User: What surface does this minibinder cover on its target, a bacterial glycosyltransferase subfamily 4-like N-terminal domain-containing protein?

Target sequence: MPGTNILYVITKLELGGAQKQALSLMRHLNKEEYKIFLFTAFNGLLMDEALAISGITVKRSRFIERPISPLKDLLALFEIYGFIKEKQIDIVHTHSSKAGIIGRLAARLAGVKIIIHTVHGWSFNDRACSIYGWKDGSGVLPTG

Starting binder: MYIKIGPDPEGDYLDITVEFRDDDGRLLPDLEGVPESAMARLQKDIMRIVAMYRNGFPVSDVIIYAPYKPKNQ

Predicted structure:
């Protein structure tokens, strides 16, 4: 019986804390319960580390990249969408700002019901706008 | 370290946002000091929420906090 299919989307596996943390999350998933996929740019200094994680499938993209490129970004969107449908992905977990925009959009278009996004630093957000602009219903802010 | 569950306007999906914040509620700009044990706990907590949602339990508007101590420097 197949387990749950989870896709991690990371723009590029650069040598950085955010990328290392994303790989750490994948390492700590139960491989007996989860079939784990990673979608990321073709190159990156942490690529060998990702490829060494047992039990994950890495999809390397020539279209997703850090600089804004509207045509390549659109192609990356379709590529992620197609991968989600092909692998019957149940959960999408995005890391970084571009992967957060494109990956979450692709996931929603593909009908994925569980979307996780990890915020790494300030790439999309200024502090005030992101922290206080999202409605989460809890209002967990420092009050004391 | 916080887990925020984002808006679910129609109840049709689960949207989780994970943020790393200090004790004053500020986003941590340097994430290189998060230990593997904290990442393991975070993953476990995320997947617990996912499992609750998949089994039909209500999970909206939950913030889960996982203590995190930055590098000792």
């Amino acid at each position: 019986m197949p387990g749950t299919n989870i896709l991690y989307v990371i723009t590029k596996l650069e040598l950085g804390g955010a990328q290392k943390q994303a790989l750490s999350l994948m390492r700590h998933l139960n491989k007996e319960e989860y079939k784990i996929f990673l979608f990321t740019a073709f190159n990156g200094l942490l690529m060998d580390e990702a490829l060494a994680i047992s039990g994950i499938t890495v999809k390397r993209s020539r279209f997703i990249e850090r600089p804004i490129s509207p045509l390549k970004d659109l192609l990356a969107l379709f590529e992620i969408y197609g991968f989600i449908k092909e692998k019957q992905i149940d959960i999408v977990h995005t890391h970084s700002s571009k992967a957060g925009i494109i990956g979450r959009l692709a996931a929603r278009l593909a009908g994925v019901k569980i979307i996780i996004h990890t915020v790494h630093g300030w790439s999309f957000n200024d502090r005030a706008c992101s922290i206080y602009g999202w409605k989460d219903g809890s209002g967990v802010l420092p009050t004391g | 370290m916080y887990i925020k569950i984002g808006p679910d306007p129609e109840g049709d999906y689960l949207d989780i946002t994970v943020e790393f914040r200090d004790d004053d509620g500020r986003l941590l700009p340097d994430l290189e000091g998060v230990p593997e044990s904290a990442m393991a706990r975070l993953q476990k907590d995320i997947m617990r929420i996912v499992a609750m949602y998949r089994n039909g339990f209500p999970v909206s508007d939950v913030i889960i906090y996982a203590p995190y101590k930055p590098k000792n420097q």

Advisor: It covers an exposed strand edge and the helix beside it. Binder L14, I16 and V18 pair through backbone hydrogen bonds with the target's K113 to V119 stretch. The binder's helix lies across target Q21, S24, L25 and H28 and reaches I114, while a binder loop passes target G17. All the structures and binding effects here are computed, and only experiments could confirm them.

User: What does Q43W, in the binder's helix, do?

Advisor: It is predicted to bind more weakly. Binder Q43 hydrogen-bonds to target Y8 and the backbone of L25. Tryptophan reaches the hydrophobic target residues I6 and I116 but makes neither bond, and the binder shifts, breaking its E36 salt bridge to target R27. Added bulk apparently cannot replace well-placed polar bonds here.

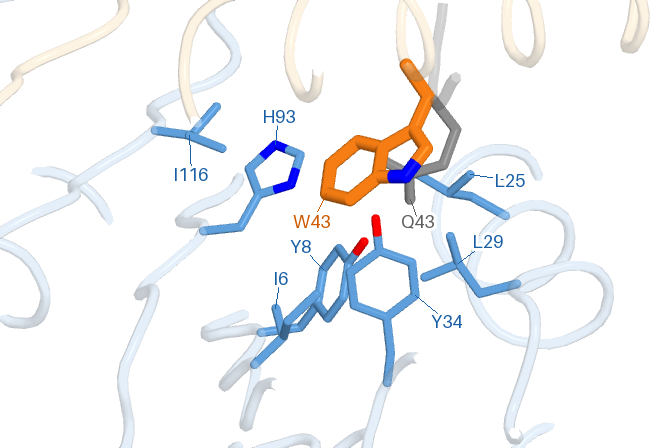
Q43W near target I6, Y8, L25 and I116, with the old side chain gray, the new one orange and target residues blue. These views use one predicted model apiece and draw its polar contacts as dashes; the text goes by what most predictions agree on, which may be fewer bonds.

User: And L42W, next door?

Advisor: Computed binding goes down. Binder L42 rests against target L25, whereas tryptophan finds no lasting contact. The binder moves, and its M39 leaves target S24. The large ring probably fits poorly where leucine meets the target helix.

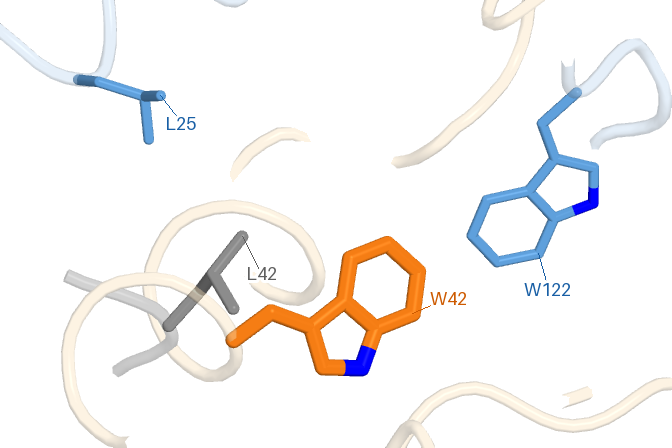
L42W with target L25 and W122.

User: How does R21W+V50M fare?

Advisor: The predicted effect is strongly negative, and the binder can no longer be placed reliably. Binder R21, on the pairing strand, has no persistent target contact, while helix residue V50 sits against target I114. Either swap, or both, could be responsible.

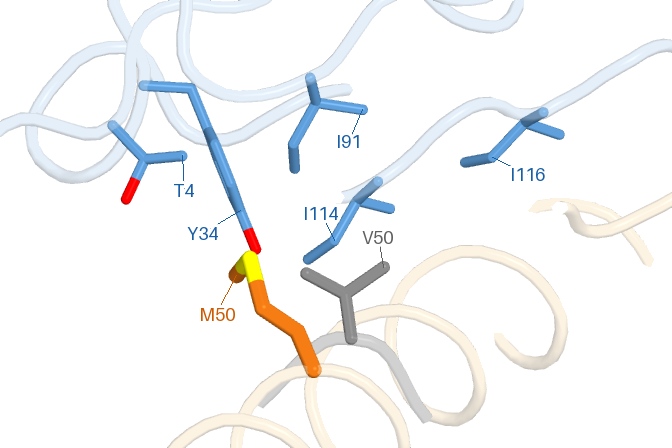
V50M with target T4, Y34, I91, I114 and I116.

User: What about P7E+I63T?

Advisor: Predicted binding is about the same. Binder position 7, on the first strand, stays clear of the target. On the third strand, I63 only grazes target S138 and V140, so threonine gives up little by losing them.

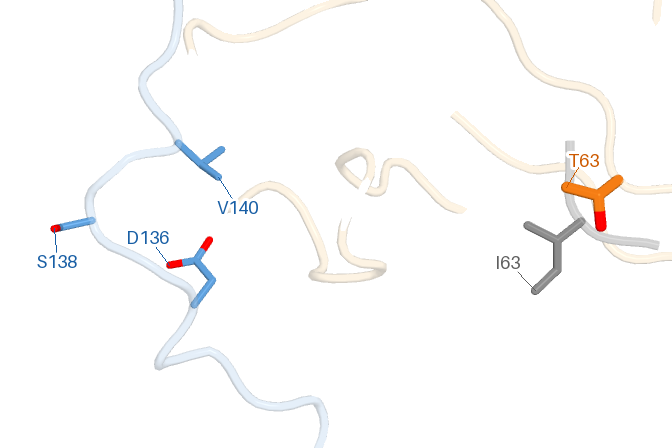
I63T with target D136, S138 and V140.

User: What happens with E32D in the loop?

Advisor: Computed binding holds level. Binder E32 lies against target G17, and the shorter aspartate instead forms a salt bridge with target K20 as the binder shifts. The new charge pair brings no evident gain by itself.

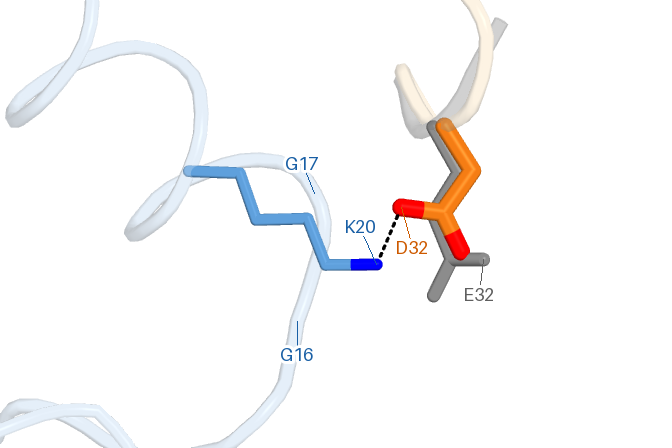
E32D with target G16, G17 and K20.

User: And D12N+Y53F?

Advisor: There is no clear predicted effect. Binder loop position 12 brushes target K113 with or without its charge. In the helix, phenylalanine leans on target I114 as tyrosine does, suggesting that the hydroxyl is dispensable.

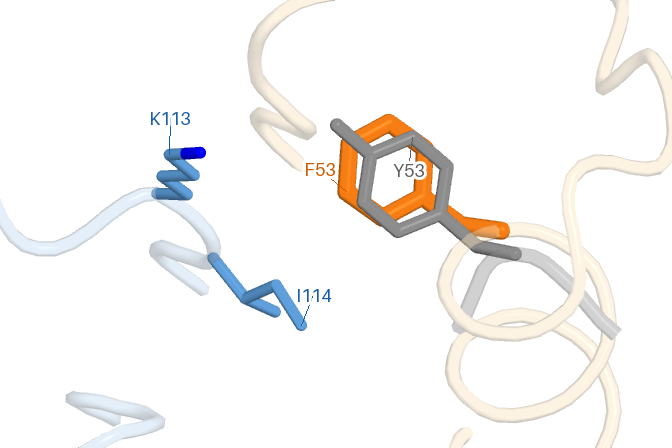
Y53F with target K113 and I114.

User: What does D12E do?

Advisor: It leaves predicted binding much as it is. The binder moves, but the longer acid still only skims target K113, without forming a salt bridge.

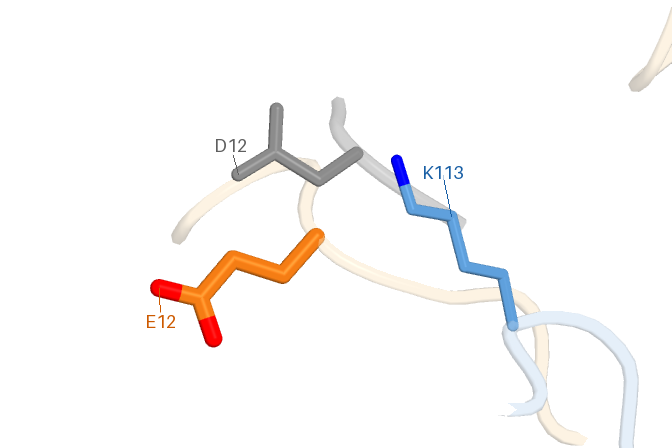
D12E with target K113.

User: How about E32L?

Advisor: This is an equally good predicted binder. Leucine spreads over target G16, G17 and K20, where glutamate meets G17. Binder L31 also reaches target G17, but binder V34 leaves target Q21, so the changes may offset each other.

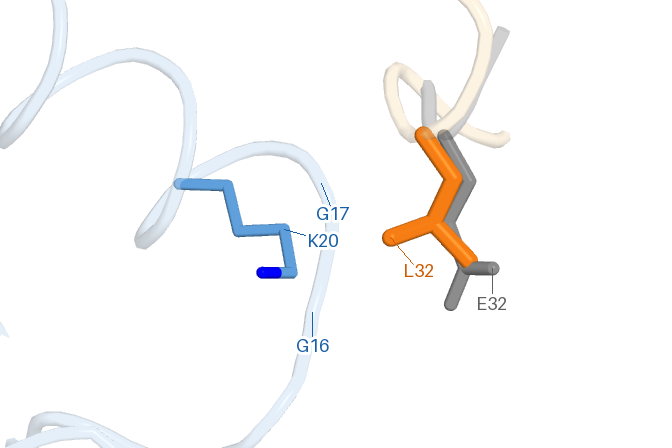
E32L with target G16, G17 and K20.

User: What comes of Y13K+E32D?

Advisor: The variant is predicted to bind more tightly and becomes the parent sequence. Binder D32 again forms a salt bridge to target K20, and binder L31 gains contact with target G17. Just before the pairing strand, binder Y13 rests on target K113, which lysine hardly reaches. Since E32D alone is neutral, the gain seems to need Y13K, alone or in combination, though its contacts do not show why.

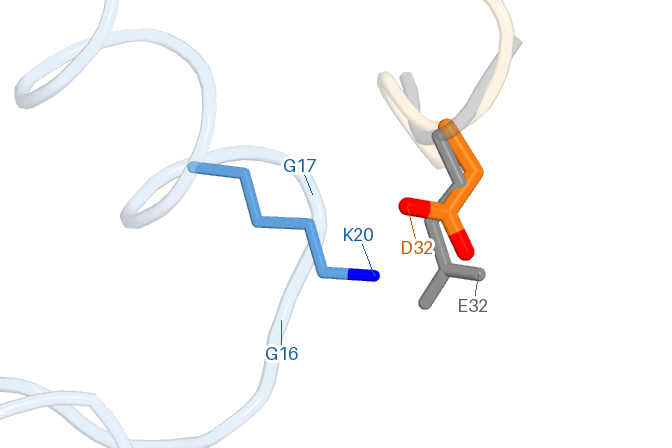
E32D with target G16, G17 and K20.

User: What about Y2H+I63V?

Advisor: Computed binding is essentially unchanged from the new parent sequence. Neither strand position engages the target before or after the swaps. Binder L27 picks up target W122, without a discernible benefit.

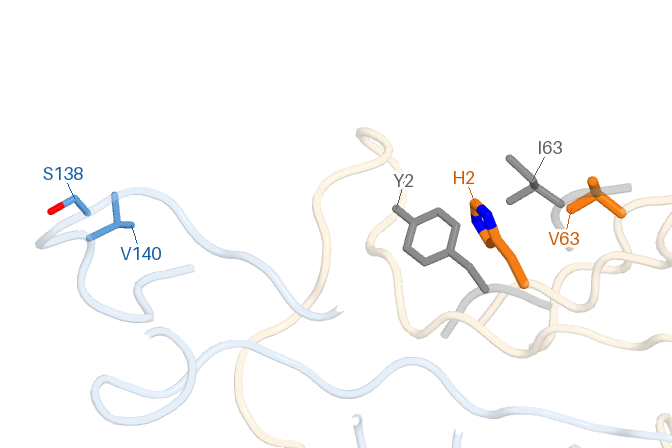
I63V and Y2H, with target S138 and V140.

User: And R21F+V34T?

Advisor: This is a much poorer predicted binder, with no dependable placement on the target. In the parent sequence, binder R21 grazes target C129 and binder loop residue V34 lies against target Q21. Both variants with an aromatic residue at binder position 21 lose a reliable placement, which casts suspicion on that change, but each carries a second swap.

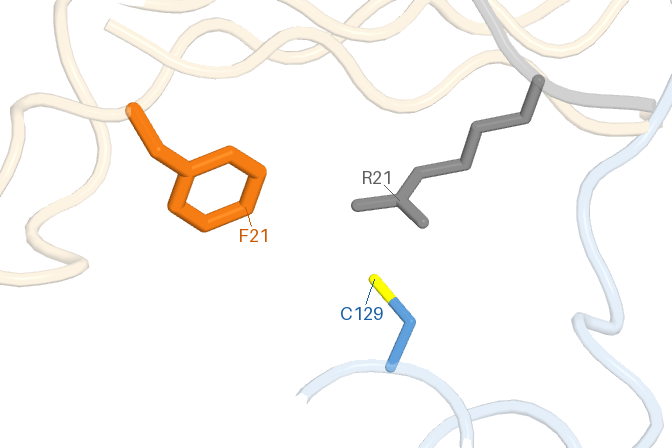
R21F near target C129, with the variant superimposed on the earlier design's pose.

User: What does Y65D do on the third strand?

Advisor: Predicted binding stays about level. Binder Y65 lies against target V140 and aspartate loses that contact, so it appears to contribute little.

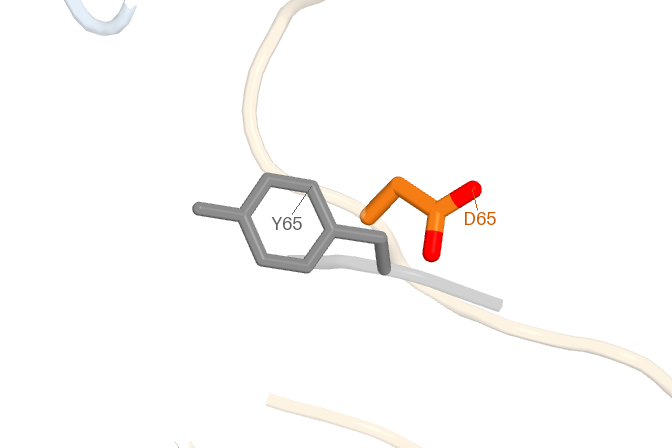
Y65D, with the old binder superimposed on the new pose and no target residue near enough to draw.

User: How does D15E+V34L compare?

Advisor: It is predicted to bind about as tightly as the parent sequence. On the pairing strand, glutamate keeps aspartate's salt bridge to target R108 and adds contact with target I115. In the loop, leucine loses valine's contact with target Q21. The swaps may each be neutral or may cancel.

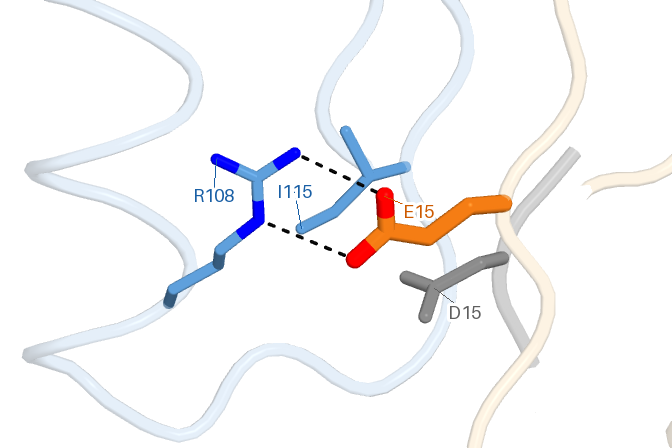
D15E with target R108 and I115.

User: And Y65P?

Advisor: The predicted effect is negligible. Proline, like aspartate, gives up the contact with target V140, further suggesting that the binder does not depend on it.

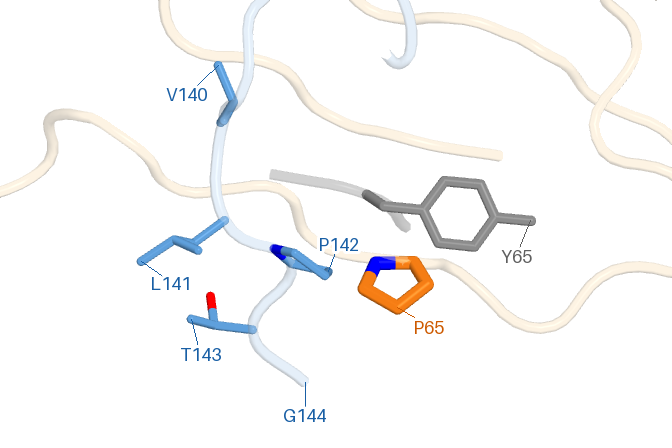
Y65P with target V140, L141, P142, T143 and G144.

User: What happens with P29G+I63V?

Advisor: Computed binding hardly moves, although the binder shifts. Its loop position 29 lightly touches target G121 as proline, and both G121 and W122 as glycine. Binder V63 just reaches target P142. These marginal contacts seem to matter little.

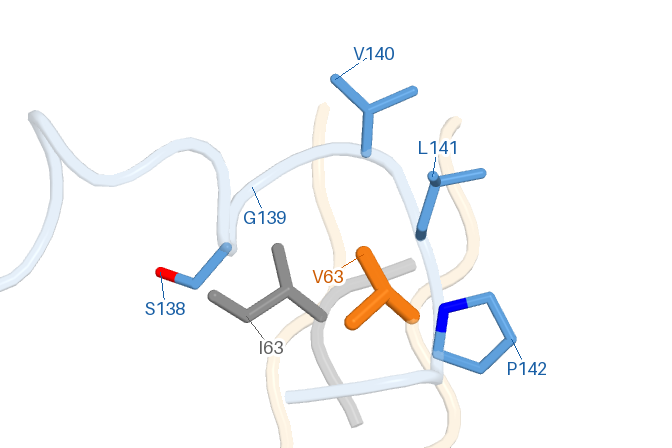
I63V with target S138, G139, V140, L141 and P142.

User: What about T17I, on the pairing strand?

Advisor: Computed binding goes up, and this variant becomes the parent sequence. Threonine only skims target H117 and V119, while isoleucine settles against both. It keeps the branched shape that suits a strand and adds hydrophobic surface, a plausible source of the gain. That comes despite a shift that costs binder L14 its backbone bonds to target K113 and I115, and binder E36 its salt bridge to target R27.

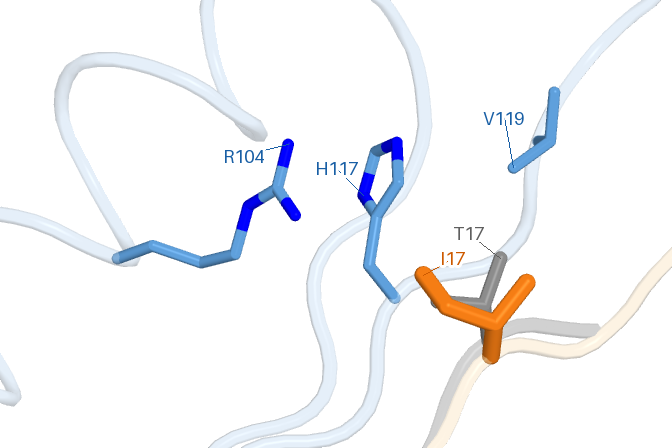
T17I with target R104, H117 and V119.

User: And D8R+P9D, on the first strand?

Advisor: The predicted effect is positive, so both swaps join the parent sequence. Binder D8 grazes target R104, and neither new residue holds a target contact. Elsewhere, binder L14 regains its backbone bonds to target K113 and I115, and binder K13 rests against target K113, while binder I17 loses its hold on target H117 and V119. The benefit may come indirectly through better strand pairing, and cannot be assigned to either swap.

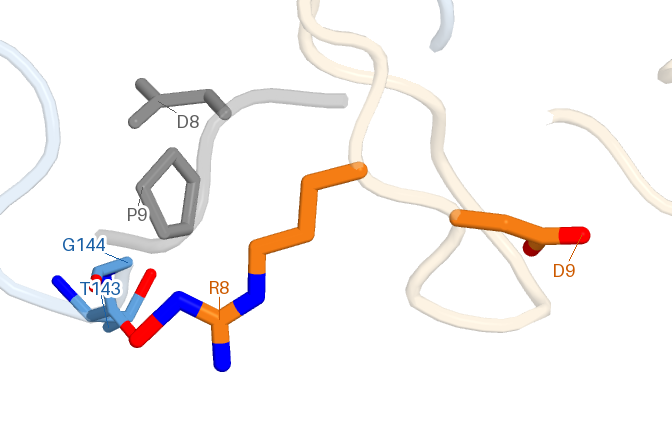
D8R and P9D near target T143 and G144, with the old binder superimposed on the new pose.

User: What does P29G+D32E do?

Advisor: This variant is predicted to bind far more weakly, and it adopts a different binding arrangement. Glycine loses proline's light touch on target W122, and glutamate loses aspartate's salt bridge to target K20. Both G29 and E32 are tolerated in earlier sequences, so the trouble may lie in combining them on this parent sequence, perhaps by loosening the loop.

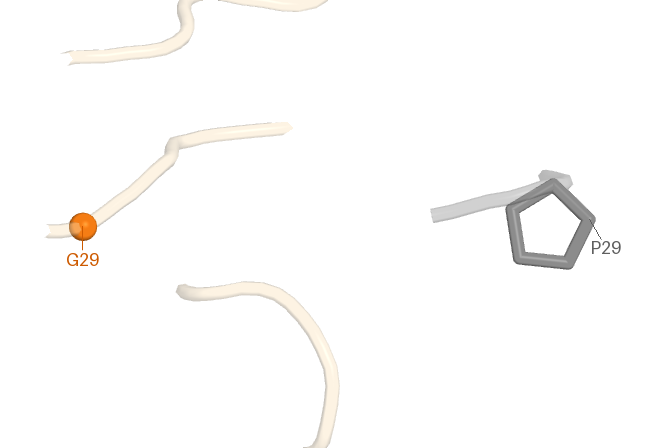
P29G, with the old binder superimposed on the new pose and no target residue close enough to show.

User: How about D32K+M47T?

Advisor: It is neither a better nor a poorer predicted binder. Lysine gives up the salt bridge to target K20 and lies along target G16 and G17. In the helix, threonine keeps methionine's contact with target Y34 but loses target L29. The salt bridge therefore looks dispensable, at least in this pairing.

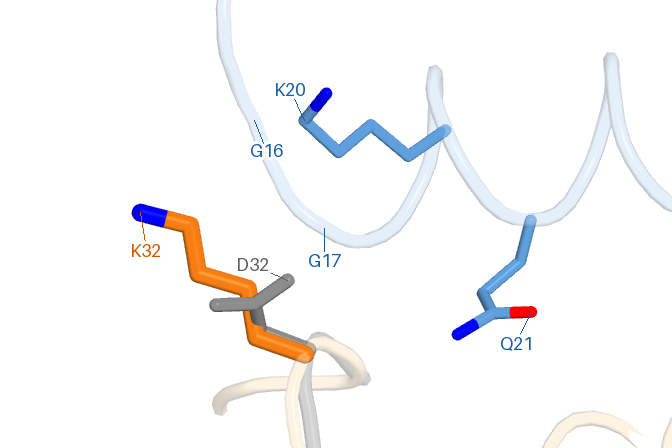
D32K with target G16, G17, K20 and Q21.

User: Which design is best overall?

Advisor: The one carrying D8R+P9D+Y13K+T17I+E32D. It is predicted to bind far more tightly than the starting binder, and its interface is modelled with confidence.

Final binder: MYIKIGPRDEGDKLDIIVEFRDDDGRLLPDLDGVPESAMARLQKDIMRIVAMYRNGFPVSDVIIYAPYKPKNQ

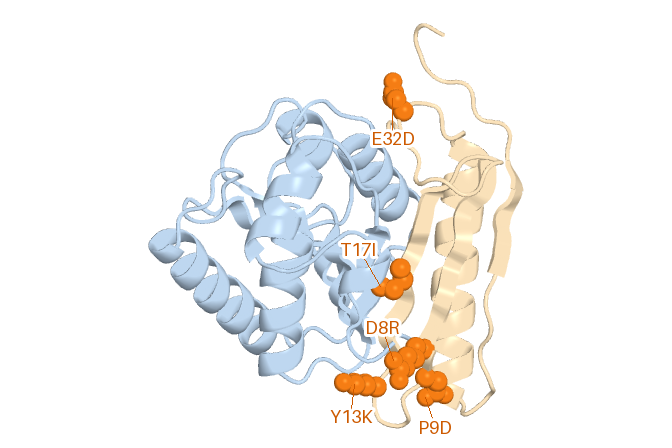
The whole final complex, with the target pale blue, the binder pale orange and side chains that differ from the start as orange spheres.

User: So what does this target want from a binder?

Advisor: The predictions favor a strand paired with the target's exposed edge. Binder L14, I16 and V18 supply the backbone bonds and, with F20, lay hydrophobic side chains on target I114, I116 and T118. Isoleucine is preferred to threonine at binder position 17, though its direct contacts do not persist. The nearby Y13K and D8R+P9D swaps accompany predicted gains, but their individual roles are unresolved.

On the binder's helix, the predictions favor glutamine at 43, bonding to target Y8 and the L25 backbone, and leucine at 42 against target L25. Binder M39 also covers target L25, E36 hydrogen-bonds to target S24, and R54 to target T4, though no swap probes these. Binder V50 and an aromatic ring at 53 cover target I114. In the loop, binder L31 sits against target G17, A18 and H120, while position 32 accepts varied chemistry, and positions 12, 63 and 65 elsewhere are similarly forgiving.

The predictions argue against tryptophan at binder position 42 or 43, against P29G+D32E on the final sequence and, with less certainty about the cause, against aromatic replacements for binder R21.